The target was elongation factor 1-beta, a translation factor from a Thermoplasmatota archaeon. Its site comprised several strand segments and their adjoining loops, and the binder was an antibody Fv.

Target sequence: MSEVMMVYKVMPDGTESDLDHIKREIKKTVEKHGTFKGSSEEKVAFGLKAIVAKLVVPDEGGIVDKIEEELKGIEEVQSVSAEDVTLID

Starting Fv: VH: QVQLVQSGAEVKKPGSSVKVSCKASGGTSGINIVSWVRQAPGQGLEWMGGIDVKSGTANYAQKFQGRVTITADESTSTAYMELSSLRSEDTAVYYCARVVLMRDINPGGNGLYMDIWGQGTTVTVSS VL: QSALTQPASVSASPGQSITISCTGTSSDIGRYDFVSWYQQHPGKAPKLLIFDVSKRLSGVSHRFSGSKSGNTASLTISGLQAEDEADYYCSSDTDDNVQVFGTGTKVTVL

Predicted starting complex, target first:
């Protein structure tokens, strides 16, 4: 069964958003579908930081979109975008 | 859709202070950061500082640290910039601008930029 | 943080192309790809044209293009038209979470 490595960029909704909480919720969300590989913070602008999360999930129809929608549902999350999708054999 | 309406022109004496308001009309959701930018006559744009309206956290350009105070009232969707100890070189048009997450209005955008600007407020400092 | 350096003025005839430079440092333009360009007509607020170095805001003419190399960003206006006569400013993020503007360039259409 093929797997896909995904990198998501998660933008919080404010400069004082609880990034540690968001990271924990990302991990919980990802682990319902596959393997969480880690996250880091990245400076953006105007005092905002993004969270960059790496995960591996089964290459199944609709799973990527499902995870994206679940990540968007996390409290204090403004936006979610997939930055990289790489097939792993 | 979102418009920023600023308070009217001011004429001030040296040594006094001025407080300019910037009210957002229309809905605001998610990221709500307002910047202040000034432009002296015949001169360029100069970023003064900004505020996250939700948290009330402000930051300032070093040149203005100590003389400018930026505040916000989330309940009225209004940001304020107060500049104290006015001098003649503070004569300028003062703009507010709303920061937008470019991804929200332009797919493939990565950053935050000042896209929505107020009409400007002319402050004249003369003796 | 010092202003980004732009030429004071640039002029050309209708239909020609011009390029406006914007030179900063390794702490702003050289470090971040968060460069933007603004157009300002007399008496008006600035208008965002270019973001993320080279991307046009929706509705901005394809005659405007942006690029960067090292510590210098550039705005190119091709097929110059009368309405392009305005002041142009670059802007960038810095290491200190502040924004810096360029010194501004007056474009004159001859």
């Amino acid at each position: 069964m093929s797997e896909v490595m995904m990198v998501y960029k998660v933008m919080p909704d404010g400069t004082e958003s609880d990034l540690d909480h968001i990271k924990r919720e990302i991990k919980k969300t990802v682990e319902k579908h596959g393997t969480f590989k880690g996250s880091s913070e990245e400076k953006v602008a105007f005092g905002l930081k993004a969270i960059v999360a790496k995960l591996v999930v089964p290459d199944e129809g609709g799973i990527v979109d499902k995870i994206e929608e679940e990540l968007k549902g996390i409290e204090e999350v403004q936006s979610v975008s997939a930055e990289d999708v790489t097939l792993i054999d | 859709q979102v418009q920023l309406v600023q308070s009217g022109a001011e004429v001030k004496k040296p040594g006094s202070s001025v407080k300019v308001s910037c009210k957002a009309s229309g809905g605001t959701s998610g990221i709500n950061i307002v910047s202040w930018v000034r432009q002296a006559p015949g001169q360029g744009l100069e970023w003064m500082g900004g505020i996250d309206v939700k948290s009330g956290t402000a930051n300032y350009a070093q040149k203005f640290q100590g003389r400018v105070t930026i505040t916000a009232d989330e309940s009225t969707s209004t940001a304020y910039m107060e500049l104290s100890s006015l001098r003649s070189e503070d004569t300028a048009v003062y703009y507010c601008a709303r920061v937008v997450l470019m991804r929200d209005i332009n797919p493939g955008g990565n950053g935050l930029y000042m896209d929505i600007w107020g009409q400007g407020t002319t402050v004249t400092v003369s003796s | 943080q010092s202003a980004l350096t732009q030429p004071a003025s640039v002029s050309a005839s209708p239909g020609q192309s011009i390029t406006i430079s914007c030179t900063g440092t390794s702490s702003d333009i050289g470090r971040y790809d968060f460069v933007s360009w603004y157009q300002q007509h007399p008496g008006k607020a600035p208008k965002l044209l270019i973001f993320d170095v080279s991307k046009r805001l929706s509705g901005v003419s394809h005659r405007f293009s942006g690029s960067k190399s090292g510590n210098t960003a550039s705005l190119t206006i091709s097929g110059l038209q009368a309405e392009d006569e305005a002041d142009y400013y670059c802007s960038s993020d810095t290491d200190d979470n502040v924004q810096v503007f360029g010194t501004g360039t007056k474009v004159t259409v001859l």

Numbering is sequential along each chain; binder residues are marked heavy or light, and unmarked residues belong to the target. In the starting model, both antibody chains surrounded F46, on the stretch from K43 to L48, while the heavy chain also reached the D13 to E16 loop and Q78. All structures and effects on binding here were computed, not measured. Each variant was built on, and compared with, the template, meaning the best design up to that point.

## Heavy D115Y

Predicted binding rose with heavy D115Y, which entered the template. Neither residue at this CDR-H3 position held a steady target contact. Elsewhere, light N97 gained contact with G47 and heavy I33 left L48, but these shifts did not clearly explain the gain.

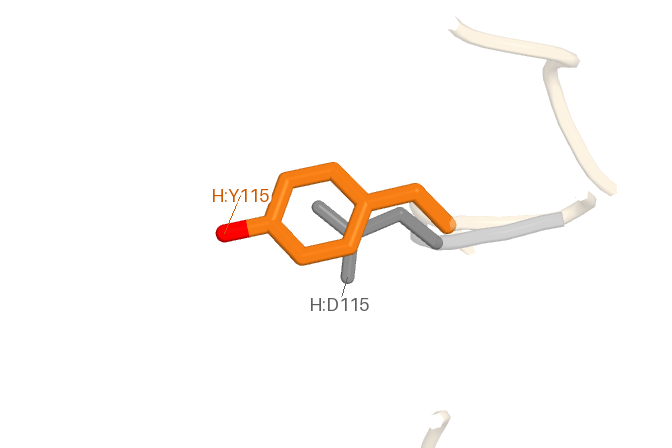
Heavy D115Y, with the old side chain gray and the new one orange; target residues, otherwise blue, are too distant to appear. Here and below, any dashes link polar atoms that lie close in one sampled model; the discussion ignores those that don't recur across predictions.

## Heavy L101S, heavy R103K, light N97R

In silico, the affinity of the variant with heavy L101S, heavy R103K and light N97R declined sharply. The serine gave up leucine's packing against M11, and the lysine lost arginine's salt bridge to E83. Light R97 still met G47 but brought positive charge near K49. Any of these could have contributed.

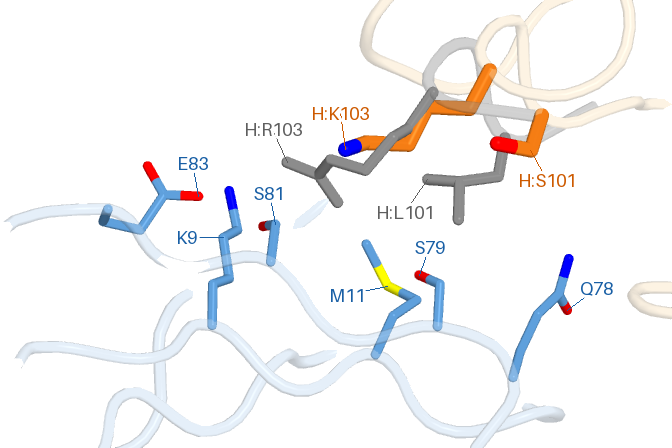
Heavy R103K and heavy L101S, with K9, M11, Q78, S81 and E83.

## Light R31K

Scoring light R31K suggested essentially unchanged binding, and the template stood. Neither basic side chain engaged the target steadily from this CDR-L1 position, although neighboring light Y32 lost its contact with K43.

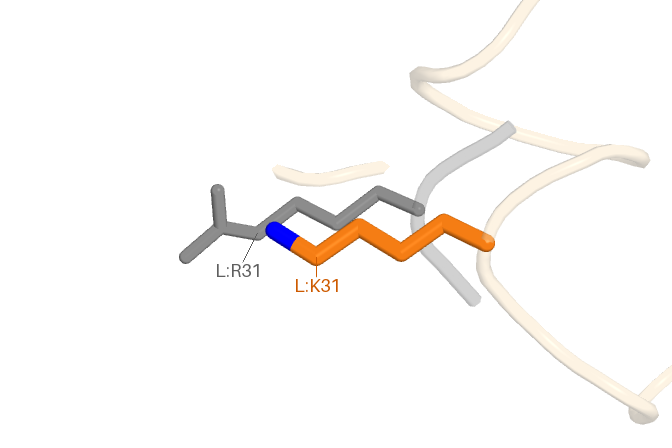
Light R31K, with no target residue near enough to draw.

## Light Q99M

Light Q99M was a predicted setback. Both glutamine and methionine lay against F46 from CDR-L3, so the contacts left the decline unexplained.

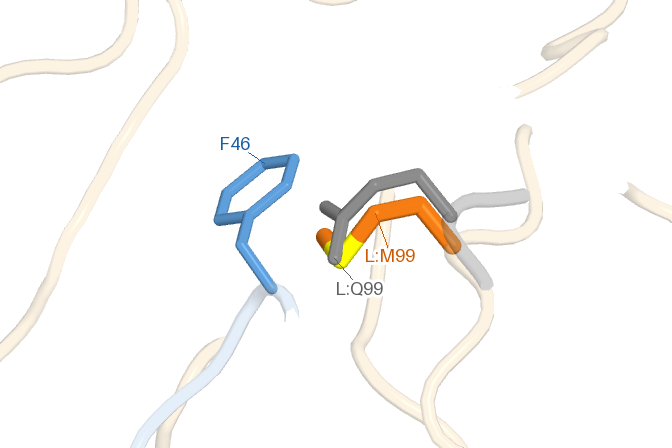
Light Q99M beside F46.

## Heavy V99L, heavy R103D, light N97G

Given heavy V99L, heavy R103D and light N97G, predicted binding dropped steeply. In the template, heavy V99 touched F46, heavy R103 paired with E83 and light N97 met G47. The variant could not be placed reliably on the target, leaving its contacts and each mutation's share unknown.

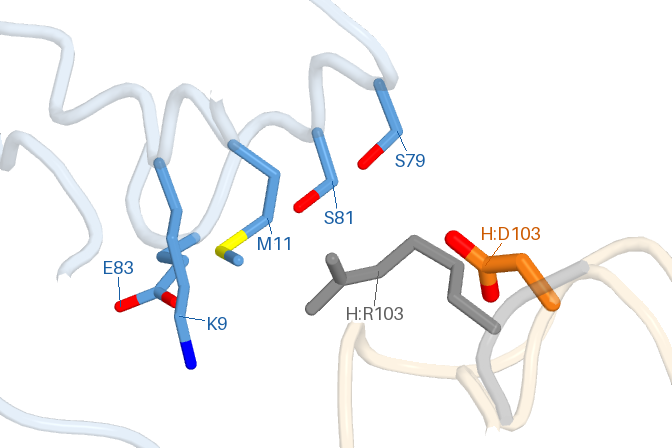
Heavy R103D, with K9, M11, S79, S81 and E83.

## Heavy N110S

The heavy N110S variant's computed affinity was on par with the template, which was retained. This CDR-H3 asparagine only grazed K9 and V44, and serine still grazed V44, so there was probably little to lose.

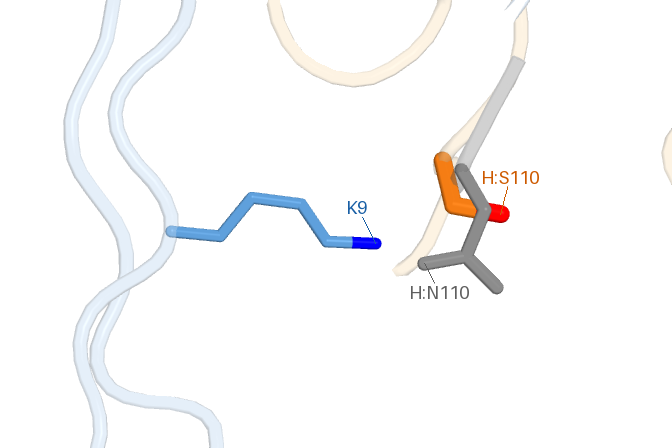
Heavy N110S near K9.

## Heavy T57R, heavy D104E, light F34I

Scoring heavy T57R, heavy D104E and light F34I suggested better binding, and all three were carried forward. In CDR-H2, the arginine turned a marginal contact with E16 into a salt bridge, while heavy E104 kept the hydrogen bond to Q78. The smaller light I34 rested against K43 instead of V44, and light D93 gained contact with K43 and a hydrogen bond to the F46 backbone. No single mutation could be credited.

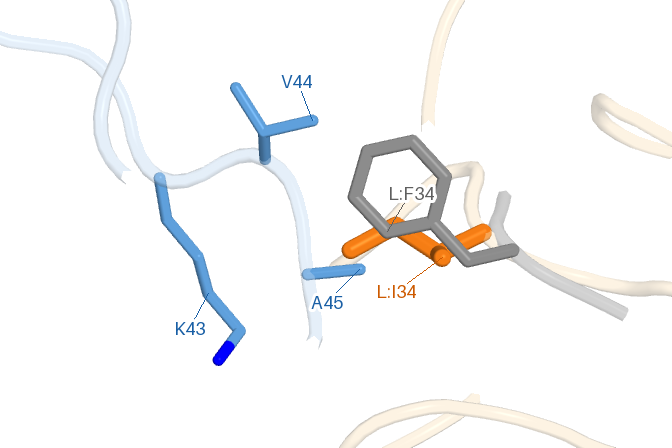
Light F34I, with K43, V44 and A45.

## Light D93L

Light D93L was a large predicted setback. Leucine preserved this CDR-L3 position's packing against K43 and A45, but could supply neither the salt bridge to K43 nor the hydrogen bond to the F46 backbone. Light T94 also lost its backbone hydrogen bond to K43. These polar links probably mattered more than filling the space.

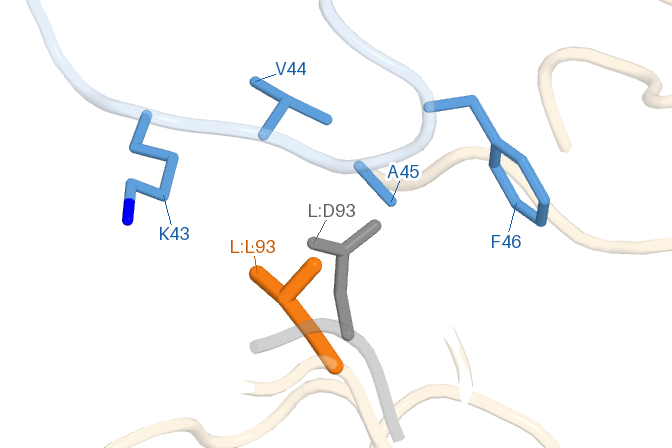
Light D93L, with K43, V44, A45 and F46.

## Heavy I31F

With heavy I31F, modelled binding dropped. The ring touched D13, L48 and Q78 from CDR-H1, as isoleucine had, but the backbone hydrogen bond to Q78 disappeared and heavy L101 left M11. The extra bulk may have displaced the loop.

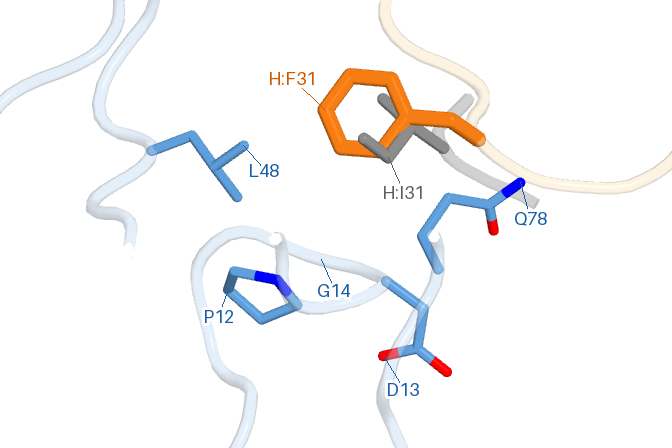
Heavy I31F, with P12, D13, G14, L48 and Q78.

## Heavy I33R

In silico, the heavy I33R variant's affinity fell far below the template's. Arginine still reached F46, but heavy I31 lost its D13 contact and its hydrogen bond to Q78, and heavy D52 no longer nestled against T15. A long, charged side chain probably fitted poorly beside the hydrophobic ring.

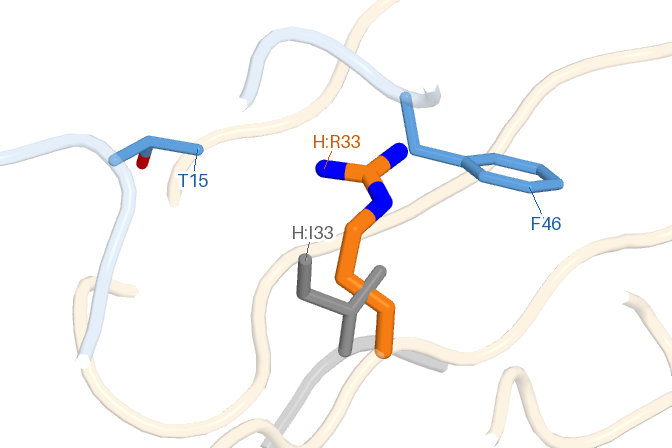
Heavy I33R, with T15 and F46.

## Heavy Y113L

Scoring heavy Y113L suggested poorer binding. The CDR-H3 tyrosine only brushed F46, and leucine made no lasting contact. Heavy I31 again lost its D13 contact and Q78 hydrogen bond, so the tyrosine may have supported the interface indirectly.

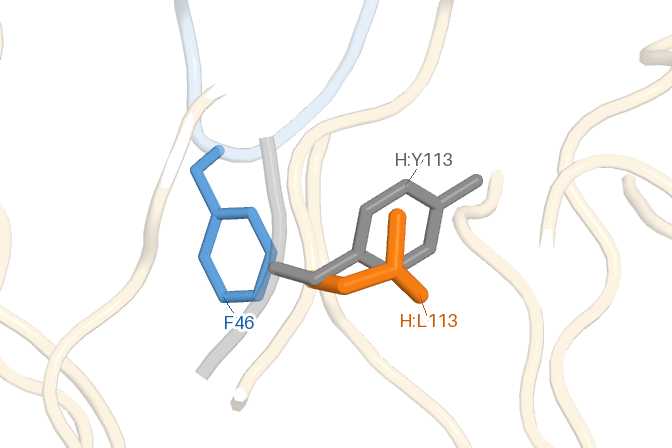
Heavy Y113L near F46.

## Light N97S

Light N97S was a neutral change in the prediction and was not kept. Serine preserved the hydrogen bond that asparagine made to K43 in this template, while losing an apparently dispensable contact with G47.

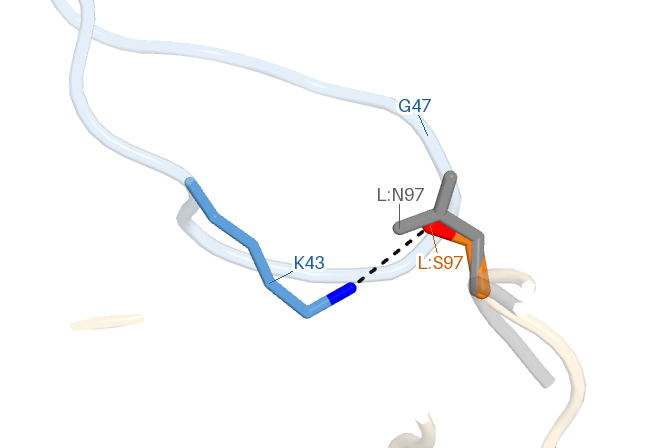
Light N97S, with K43 and G47.

## Heavy D52L

Given heavy D52L, predicted binding dropped. The CDR-H2 aspartate had hydrogen-bonded to both the side chain and backbone of T15, whereas leucine leaned on G14 and L48. The heavy I31 bond to Q78 and the heavy M114 contact with F46 also went. The new packing seemingly could not repay these losses.

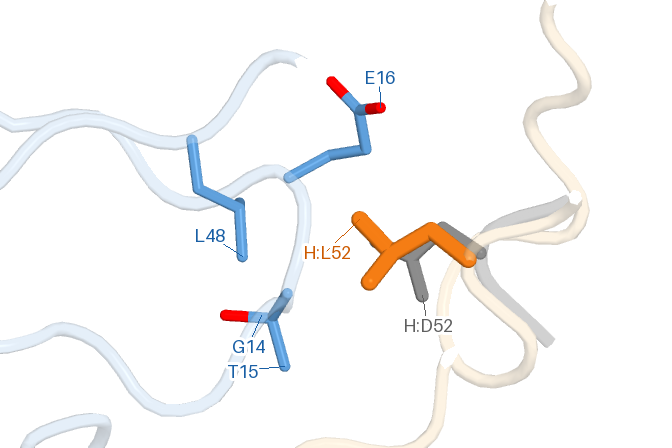
Heavy D52L, with G14, T15, E16 and L48.

## Heavy R103E

The heavy R103E variant's computed affinity improved, and it became the template. Arginine had touched and hydrogen-bonded to S81; glutamate had no steady contact, but heavy N110 gained a hydrogen bond to K9. The arginine had sat near K9 in an earlier template, so relief of charge repulsion was plausible. Aspartate here had fared badly, though only alongside two other mutations.

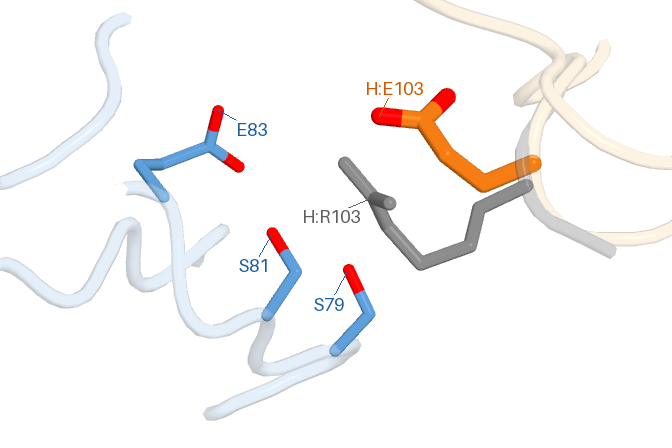
Heavy R103E, with S79, S81 and E83.

## Heavy R57T, heavy V99D, light I34F

Scoring heavy R57T, heavy V99D and light I34F suggested much poorer binding. Two mutations restored starting residues: threonine traded the E16 salt bridge for a hydrogen bond, and phenylalanine touched V44 as well as K43. Heavy D99 lost valine's contact with F46, and heavy L112 and heavy M114 also let go of that ring. Charge in this hydrophobic cluster was a likely cause, but was not tested alone.

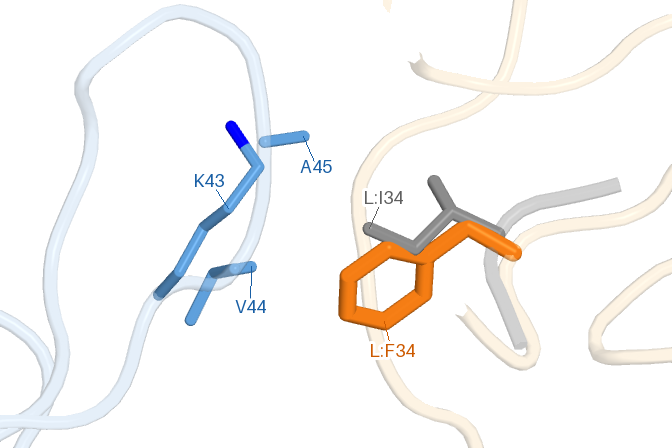
Light I34F, with K43, V44 and A45.

## Light D93Y

Light D93Y was a major predicted setback. Tyrosine kept only the A45 contact, giving up the K43 salt bridge and the hydrogen bond to the F46 backbone. Light Y32, light I34 and light T94 also lost their links to K43. As with leucine, the result pointed to a need for a small, acidic residue.

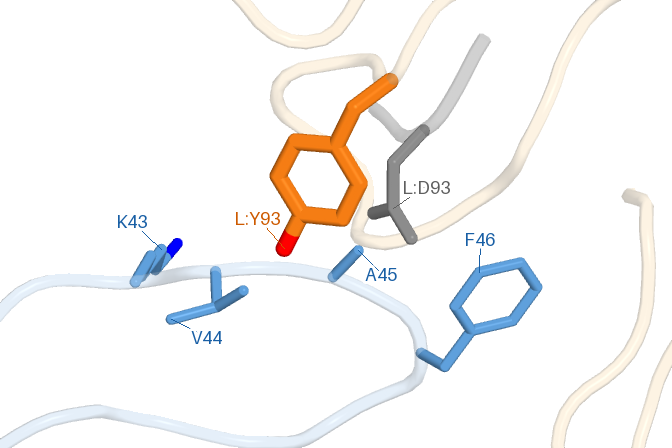
Light D93Y, with K43, V44, A45 and F46.

## Heavy R57H, heavy E104D, light Y32W

With heavy R57H, heavy E104D and light Y32W, predicted binding stayed level, and the template was unchanged. Histidine lay against E16 without a salt bridge, aspartate kept the Q78 hydrogen bond, and tryptophan took over tyrosine's contact with K43. Either the bridge mattered little or the other mutations offset its loss.

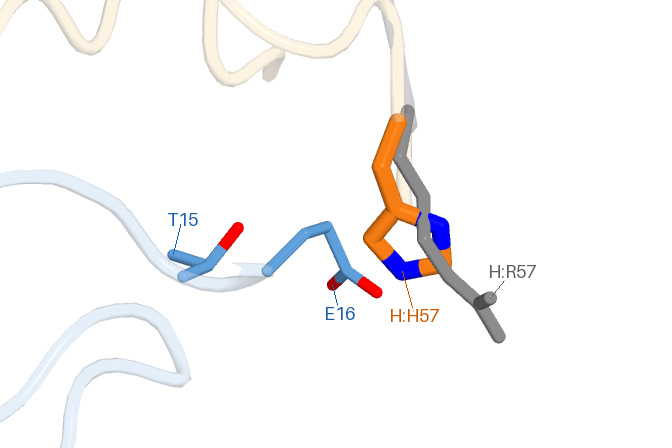
Heavy R57H, with T15 and E16.

## Heavy S55H, heavy E104T, light N97Q

In silico, the affinity of the variant with heavy S55H, heavy E104T and light N97Q declined greatly. Histidine added a G14 contact to the one with E16, but threonine lost the hydrogen bond to Q78, and glutamine lost the one to K43 while still touching G47. The missing bonds may have been responsible, although the mutations were not separated.

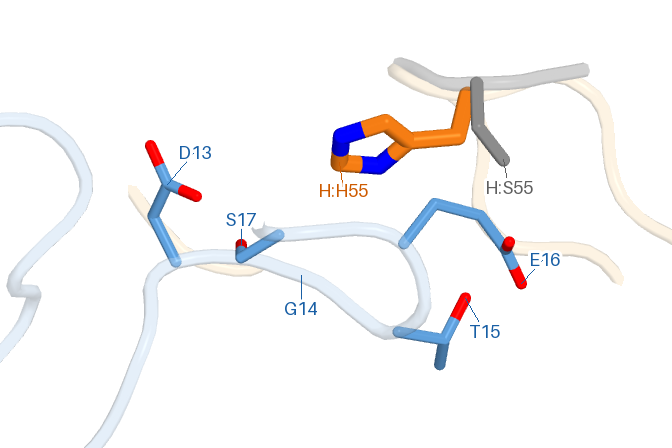
Heavy S55H, with D13, G14, T15, E16 and S17.

## The resulting design

The best design was the heavy R103E variant, which also carried heavy T57R, heavy D104E, heavy D115Y and light F34I. Its predicted binding was far better than that of the start, and its interface was modelled with confidence.

Final Fv: VH: QVQLVQSGAEVKKPGSSVKVSCKASGGTSGINIVSWVRQAPGQGLEWMGGIDVKSGRANYAQKFQGRVTITADESTSTAYMELSSLRSEDTAVYYCARVVLMEEINPGGNGLYMYIWGQGTTVTVSS VL: QSALTQPASVSASPGQSITISCTGTSSDIGRYDIVSWYQQHPGKAPKLLIFDVSKRLSGVSHRFSGSKSGNTASLTISGLQAEDEADYYCSSDTDDNVQVFGTGTKVTVL

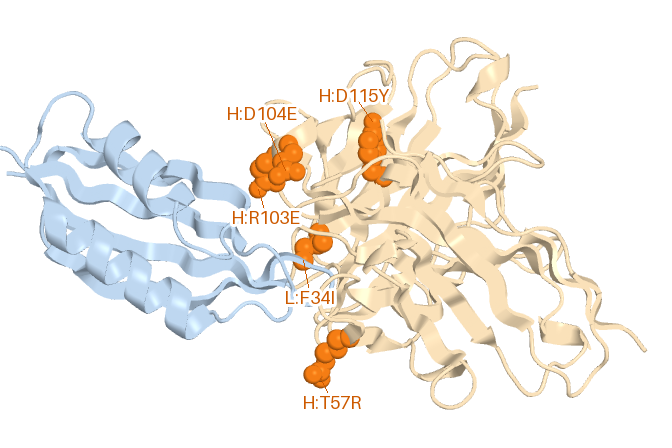
The final complex, with the target pale blue, the binder pale orange and side chains that differ from the start as orange spheres.

The predictions favored an uncharged, largely hydrophobic cradle for F46, formed by heavy I33, V99, L112 and M114 together with light Q99. Two aspartates appeared to anchor its flanks: light D93 at K43 and the F46 backbone, and heavy D52 at T15. Near Q78, the preference was for isoleucine over phenylalanine at heavy 31, while either acid at heavy 104 supplied a hydrogen bond. Glutamate was favored over arginine at heavy 103, and tyrosine over the alternatives tried at heavy 113 and 115, despite little direct contact.

Conservative mutations were tolerated at light 31, and serine at light 97 and heavy 110, the latter tested before its bond to K9 formed. The predictions argued against placing charge beside the F46 ring, adding bulk at heavy 31, and exchanging either anchoring aspartate for a hydrophobic side chain.